The binder covered a surface of the target, a plasmid stabilization protein from Alphaproteobacteria, where a strand near the N-terminus runs beside two helices. This patch offered exposed backbone for hydrogen bonds and hydrophobic side chains bordered by charged ones.

Target sequence: MTTPLPVIITPNAADDLTASWTYLRDRNPRAADEWLAGIRDTILDLGTMPEAHPIAPESREFDLAVRRALYGKATRWRIYFAVIDGAVRVLHVRHGRRSDWQP

Starting nanobody (VHH) sequence: EVQLVESGGGVVQPGGSLRLSCAASGFTFSDYGMYWYRQAAGIERELIASISPKGLPYYVDSVKGRFTISRDNSENTMYLQMNSLRAEDTGLYYCAASSNEWTLSNTDEYLDYWGQGTLVTVSS

Predicted structure:
């Protein structure tokens, strides 16, 4: 693996990022900008060895292997993506729910 | 017919400022990710900033804090405010667009439309 795959953000994922950034910015603009920079770096890194990321449990709702990466500490942002036609396509960005840790 | 027309280039001294515009027509502007690329002499053009359809910015490290990308979807126009210009900012500045998606990668194969470029020269 010598070259990372291109990383493409779908309209749904871009809307997710915009909504989350806007919410955070209204509360703390500096923290929101730091969040945006950090999550974008995490998204870009998905182009490197994207198949090292686990298949998301939610993948059963889709006709493709949807993988999940995590960002952040206590609040656990989830980045859902798939490798399609030689590119990483980010499908959704979601805030972690407390129920996700229950057996 | 799709058109992307850059303007605002010129000659400026180091430390100066310029504002570039990219006027778009022929497509639904608000559905497109928009991009500024820069090409210095002897080098392949490289992404310097991009902005999502709804206004999330991205910058490469070399321009962070000095350049600001923005868009006005009601005017079908993207802007690049360039401050604290340096000699290495000299080059031909292109705008580009991608339909319905926003790539963060420095790869031009996913960009649908390109302008002809506007020249920025930073010299003493």
């Amino acid at each position: 693996m010598t070259t990372p795959l291109p990383v493409i953000i779908t309209p749904n994922a871009a809307d997710d990022l915009t909504a989350s950034w806007t919410y955070l910015r209204d509360r703390n603009p500096r923290a929101a900008d730091e969040w945006l920079a950090g999550i974008r770096d995490t998204i870009l890194d998905l182009g490197t060895m994207p198949e090292a990321h686990p298949i998301a449990p939610e993948s059963r709702e889709f006709d493709l292997a949807v993988r999940r990466a995590l960002y952040g500490k206590a609040t656990r942002w989830r980045i859902y993506f798939a490798v399609i036609d030689g590119a990483v396509r980010v499908l959704h960005v979601r805030h972690g729910r407390r129920s996700d840790w229950q057996p | 017919e799709v058109q992307l027309v850059e303007s605002g280039g010129g000659v400026v001294q180091p430390g100066g400022s310029l504002r570039l515009s990219c006027a778009a027509s022929g497509f639904t502007f608000s559905d497109y990710g928009m991009y500024w690329y820069r090409q210095a002499a002897g080098i392949e053009r490289e992404l310097i900033a991009s902005i999502s359809p709804k206004g999330l910015p991205y910058y490469v490290d070399s321009v962070k804090g000095r350049f600001t990308i923005s868009r006005d979807n009601s005017e079908n126009t993207m802007y690049l405010q360039m401050n604290s210009l340096r000699a290495e900012d000299t080059g031909l500045y292109y705008c580009a667009a991608s339909s319905n998606e926003w790539t963060l990668s420095n790869t031009d194969e996913y960009l649908d439309y390109w302008g002809q470029g506007t020249l920025v020269t930073v010299s003493s």

All structures and binding effects here were computed, not measured, and may be mistaken. Residues are numbered sequentially along each chain, not by an antibody scheme. Each edit was made to the parent sequence, meaning the best design up to that point.

## Design 1: S52T

S52T added a methyl group to the binder's Ser52, a CDR2 residue that only grazed target Thr18. Grafting it onto the parent sequence loosened the predicted grip, and the edit was dropped. The variant could not be placed reliably on the target, so its contacts offered no explanation.

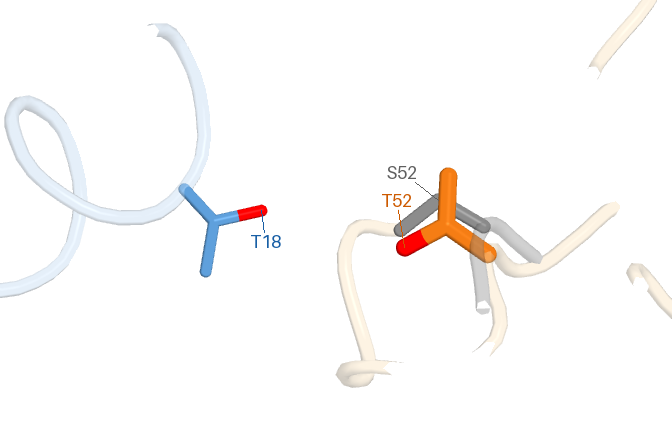
The S52T edit near target Thr18, with the old side chain gray, the new one orange and the target's residues blue. Throughout, dashed lines are the polar contacts of just the one model drawn; the text goes by what most predictions agree on, which may be fewer bonds.

## Design 2: Y58W

Y58W enlarged the aromatic ring of CDR2 Tyr58, which lay against target Arg40. The resulting binder was a comparable predicted hit to the parent sequence, which stayed in place. Trp58 also rested on Arg40, suggesting that the extra ring surface added little.

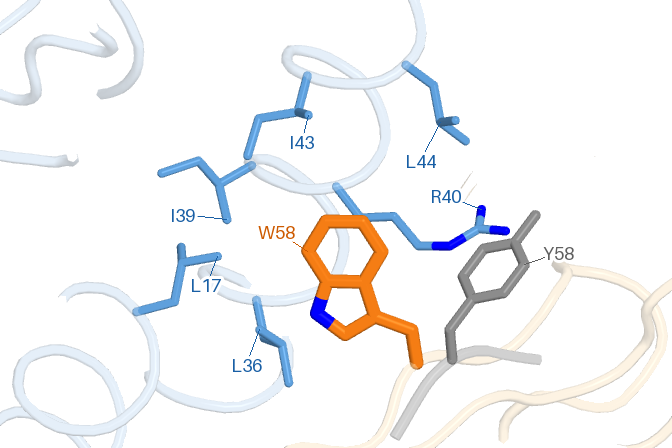
Y58W with target Leu36, Arg40, Ile43 and Leu44 among the residues shown.

## Design 3: E101M

E101M removed the charge of CDR3 Glu101, which touched target Ile8 and formed a salt bridge with target Arg89. Predicted binding went sharply downward, and Glu101 stayed. No dependable pose emerged. Methionine can cover a hydrophobic neighbor but cannot form an ion pair with arginine, so loss of the salt bridge was the likely cost.

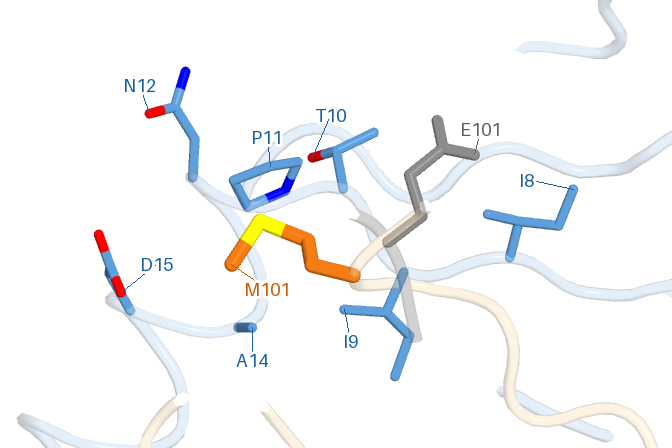
E101M laid onto the parent sequence's pose, with target residues including Ile8, Ile9 and Thr10.

## Design 4: S105R

S105R put a long, positive side chain in place of CDR3 Ser105, which sat against target Pro6 and hydrogen-bonded to the backbone of target Val7. Versus the parent sequence, the variant was predicted to be the weaker binder and was set aside. Its placement was uncertain, but arginine probably could not reproduce serine's short reach to the backbone.

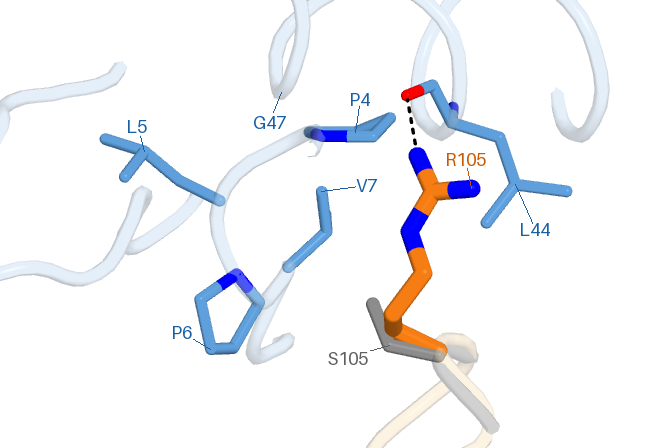
S105R beside target Pro4 through Val7, Leu44 and Gly47.

## Design 5: G55Y

G55Y added a ring at CDR2 Gly55, which had no lasting contact with the target. The edit weakened the modelled grip and was not kept. There was no trustworthy pose to explain this, though glycine may have allowed a loop turn that tyrosine would strain.

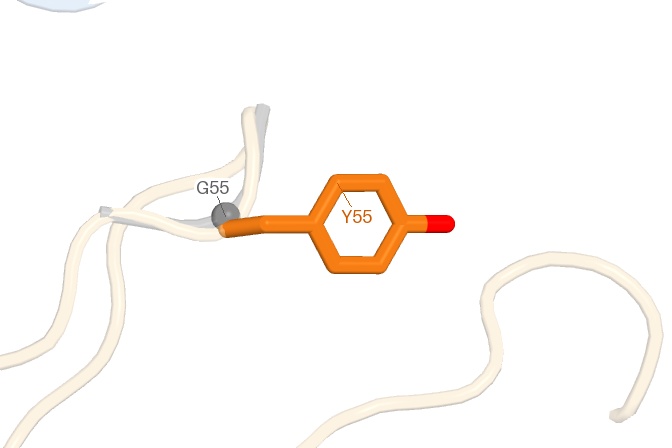
The G55Y edit in the binder's CDR2.

## Design 6: K54Y

K54Y replaced CDR2 Lys54, which lay along target Asp15 and made a salt bridge with it. This binder was a far weaker predicted hit than the parent sequence, so lysine was retained. The complex could not be modelled with confidence. A neutral ring would leave Asp15 without its positive partner, which plausibly accounted for the loss.

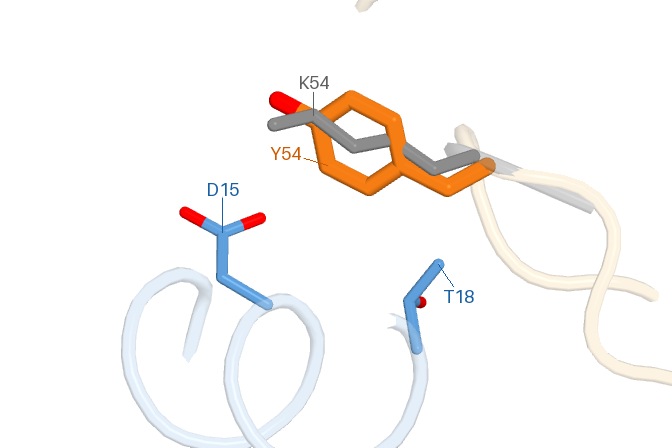
K54Y with target Asp15 and Thr18.

## Design 7: Y58E

Y58E swapped the ring of binder Tyr58, which leaned on target Arg40, for an acidic side chain. Computed binding fell steeply, and the edit was discarded. Glutamate might have been expected to pair with the arginine, but no reliable pose supported that. Perhaps its charge was poorly accommodated near the target's Leu44 and acidic Asp41.

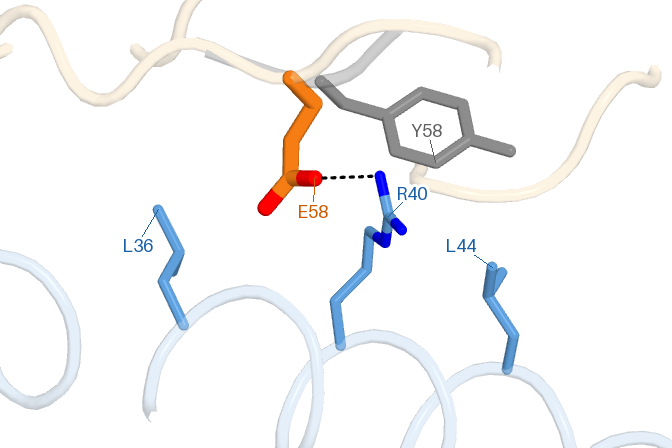
Y58E with target Leu36, Arg40 and Leu44.

## Design 8: W102F

W102F shrank the ring of CDR3 Trp102, which packed against target Ile9 and shared a backbone-to-backbone hydrogen bond with it. Compared with the parent sequence, the variant was expected to bind more weakly and was not carried forward. Its pose was unresolved and the cause unclear, since phenylalanine has the same backbone groups to offer.

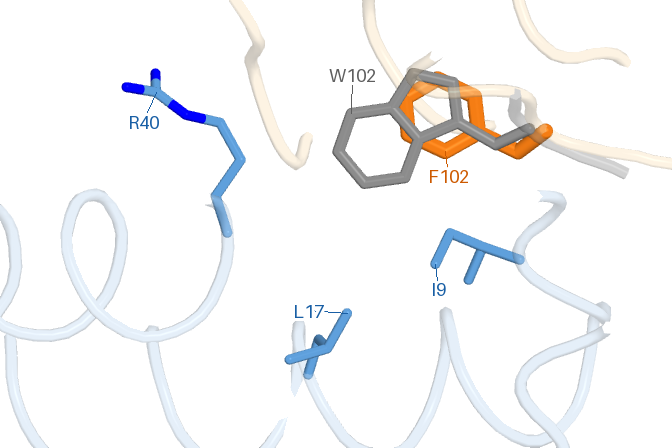
W102F with target Ile9, Leu17 and Arg40.

## Design 9: L56T

L56T placed a shorter, polar residue at CDR2 Leu56, which nestled among Leu17, Thr18, Trp21 and Leu36 on the target's helices. Grafting it onto the parent sequence greatly loosened the predicted grip, and leucine stayed. New contacts could not be assigned. Threonine probably underfilled this largely hydrophobic hollow while bringing in a hydroxyl that is costly to bury.

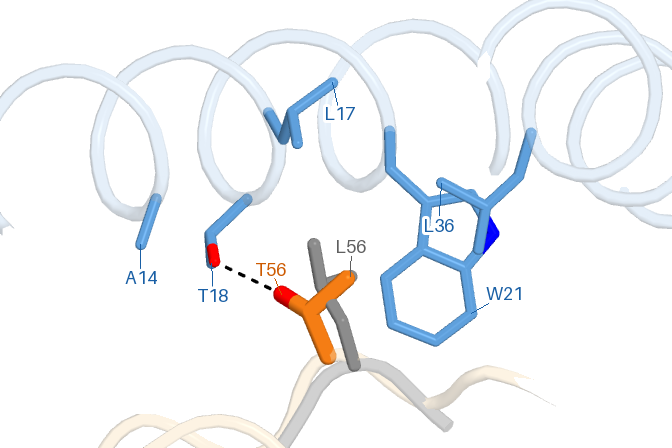
L56T among target Ala14, Leu17, Thr18, Trp21 and Leu36.

## Design 10: Y110T

Y110T removed the ring of CDR3 Tyr110, which covered target Pro6 and Ile8. The binder came out as a weaker computed hit, and the parent sequence stood. No convincing pose was found, but threonine was likely too short to span these nonpolar side chains as a flat ring could.

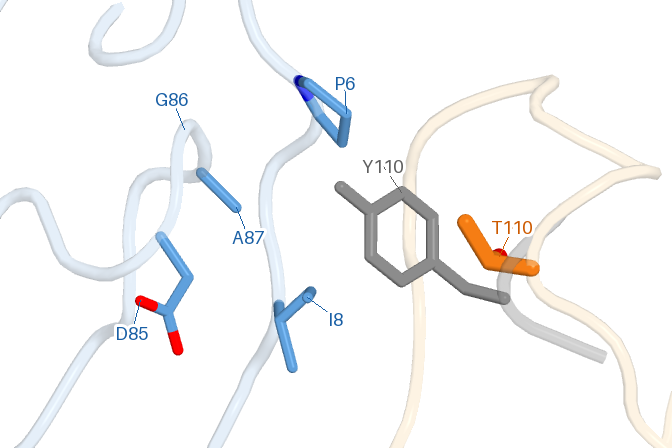
Y110T with target Pro6, Ile8 and Asp85 through Ala87.

## Design 11: S105Y

S105Y introduced a ring at binder Ser105, the residue touching target Pro6 and hydrogen-bonding to the Val7 backbone. The predicted direction of binding was downward, so serine remained. Tyr105 packed against target Pro4 and Pro6 but lacked the hydrogen bond. Together with S105R, this suggested that a hydroxyl held close to the backbone mattered more than extra bulk.

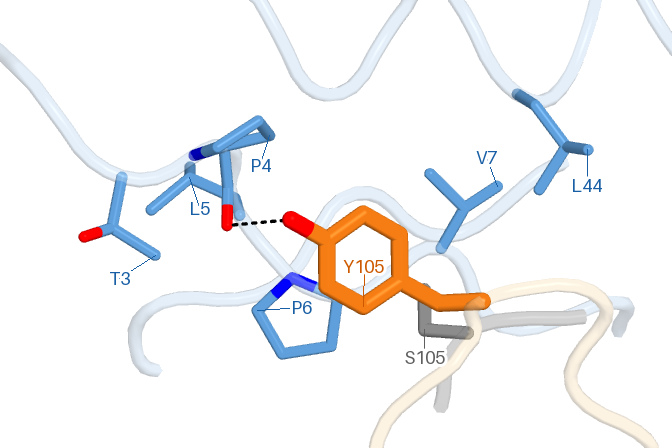
S105Y alongside target Thr3 through Val7 and Leu44.

## Design 12: W102I

W102I put a branched aliphatic side chain at binder Trp102, which met target Ile9 through both packing and a backbone hydrogen bond. Versus the parent sequence, the variant was predicted to be about as good a binder and was not adopted. Ile102 preserved both interactions, and binder Pro57 gained contact with target Leu36. An aromatic ring thus seemed dispensable here, although the contacts did not show why isoleucine fared better than phenylalanine.

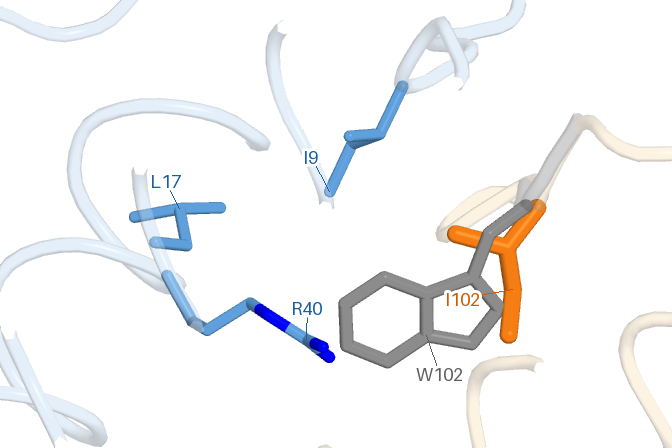
W102I with target Ile9, Leu17 and Arg40.

## Design 13: Y58T

Y58T substituted a small, neutral side chain for binder Tyr58, where it met target Arg40. The edit improved the predicted grip, and this design became the parent sequence. Thr58 still touched Arg40, while binder Pro57 gained packing against target Trp21 and binder Thr107 lost its contact with target Pro6. With tryptophan making little difference and glutamate strongly disfavored, one reading was that a compact, uncharged residue let CDR2 settle better against the helices.

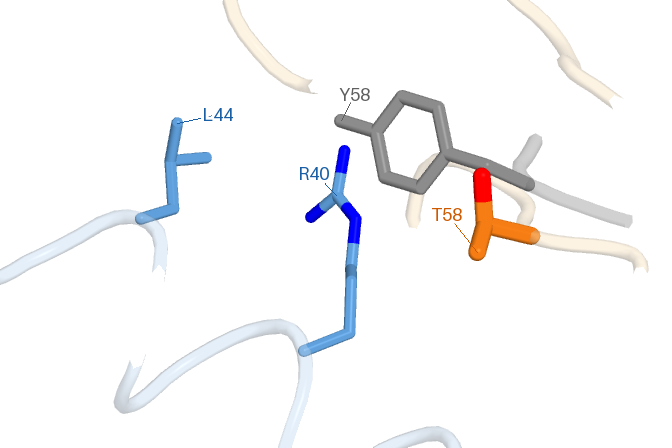
Y58T with target Arg40 and Leu44.

## Design 14: E109V

E109V, made on the parent sequence carrying Y58T, replaced CDR3 Glu109, which only brushed target Pro6. This binder was a weaker predicted hit, and the edit was left behind. Val109 made no persistent contact with the target, so its hydrophobic surface apparently found no partner. So small a change in contacts did not explain the decline.

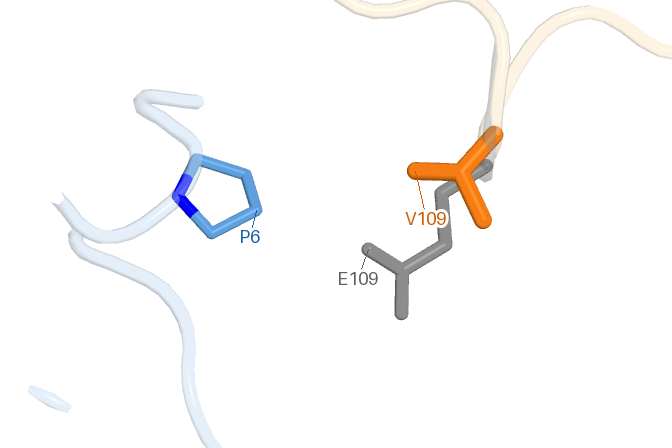
E109V near target Pro6.

## Design 15: D108T

D108T neutralized CDR3 Asp108, which had no stable contact with the target. Modelled binding moved upward, making Y58T+D108T the parent sequence. Thr108 did not engage the target either, and binder Thr103 lost its hydrogen bond to the backbone of target Val7. The contacts did not account for the gain, which may have come indirectly from loop shape or charge.

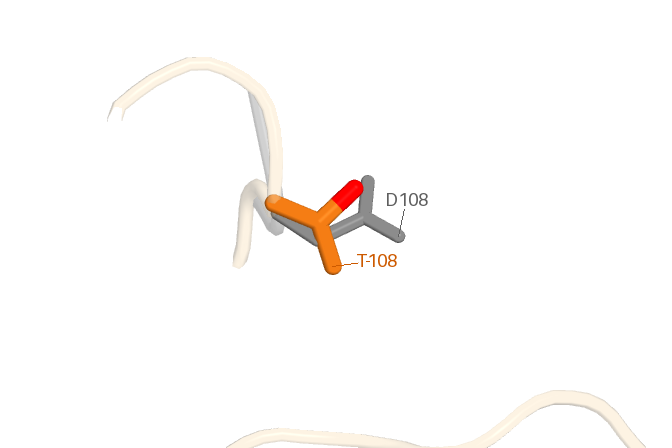
The D108T edit in the binder's CDR3.

## Design 16: W102I

W102I was now applied to Y58T+D108T, in which binder Trp102 still lay against target Ile9 and bonded to its backbone. Versus this parent sequence, the variant was predicted to be the stronger binder, and the edit was kept. Ile102 held the backbone hydrogen bond but no longer packed against Ile9. Binder Leu104 picked up contact with target Arg40, as also seen in the starting design. The smaller side chain may have let the loop reseat, and the contrast with design 12 suggested that the benefit depended on one or both of the edits already carried.

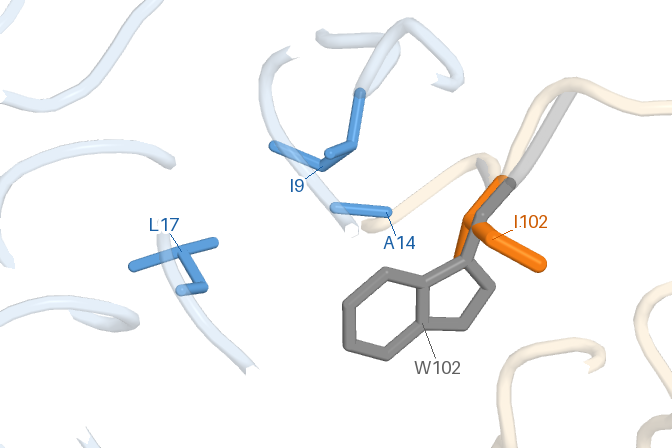
W102I with target Ile9, Ala14 and Leu17.

## What the predictions favored

The best design overall was Y58T+D108T+W102I. It was predicted to bind far better than the starting design, with a confidently modelled interface.

Final sequence: EVQLVESGGGVVQPGGSLRLSCAASGFTFSDYGMYWYRQAAGIERELIASISPKGLPTYVDSVKGRFTISRDNSENTMYLQMNSLRAEDTGLYYCAASSNEITLSNTTEYLDYWGQGTLVTVSS

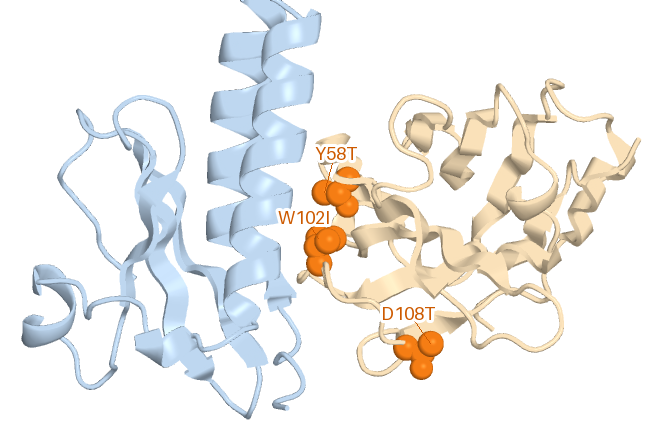
The whole final complex, with the target pale blue, the binder pale orange and the side chains changed by Y58T+D108T+W102I as orange spheres.

Along the target's strand, the predictions favored a CDR3 that paired backbone to backbone, with binder Ile102 meeting target Ile9 and binder Leu104 meeting target Val7. Leu104, which was never edited, also laid its hydrophobic side chain against target Ile9, Arg40 and Ile43. The preferred neighbors were a small hydroxyl residue at binder position 105 for the Val7 backbone, a ring at 110 over target Pro6 and Ile8, and an acid at 101 facing target Arg89. Isoleucine was preferred at 102 only once the threonines at 58 and 108 were present.

On the helices, the predictions favored a positive residue at binder position 54 for target Asp15, and leucine at 56 against target Leu17, Trp21 and Leu36, with binder Pro57 alongside. Small, neutral threonine suited position 58, next to target Arg40. The binder's framework Asp61 ended up near target Asp41, a possible repulsion that went untested.

The edits most worth avoiding, by these predictions, were those that removed either salt bridge, made position 56 small and polar, or put an acid at 58. Bulk at 55 or 105, threonine at 52 or 110, phenylalanine at 102 and valine at 109 were also disfavored.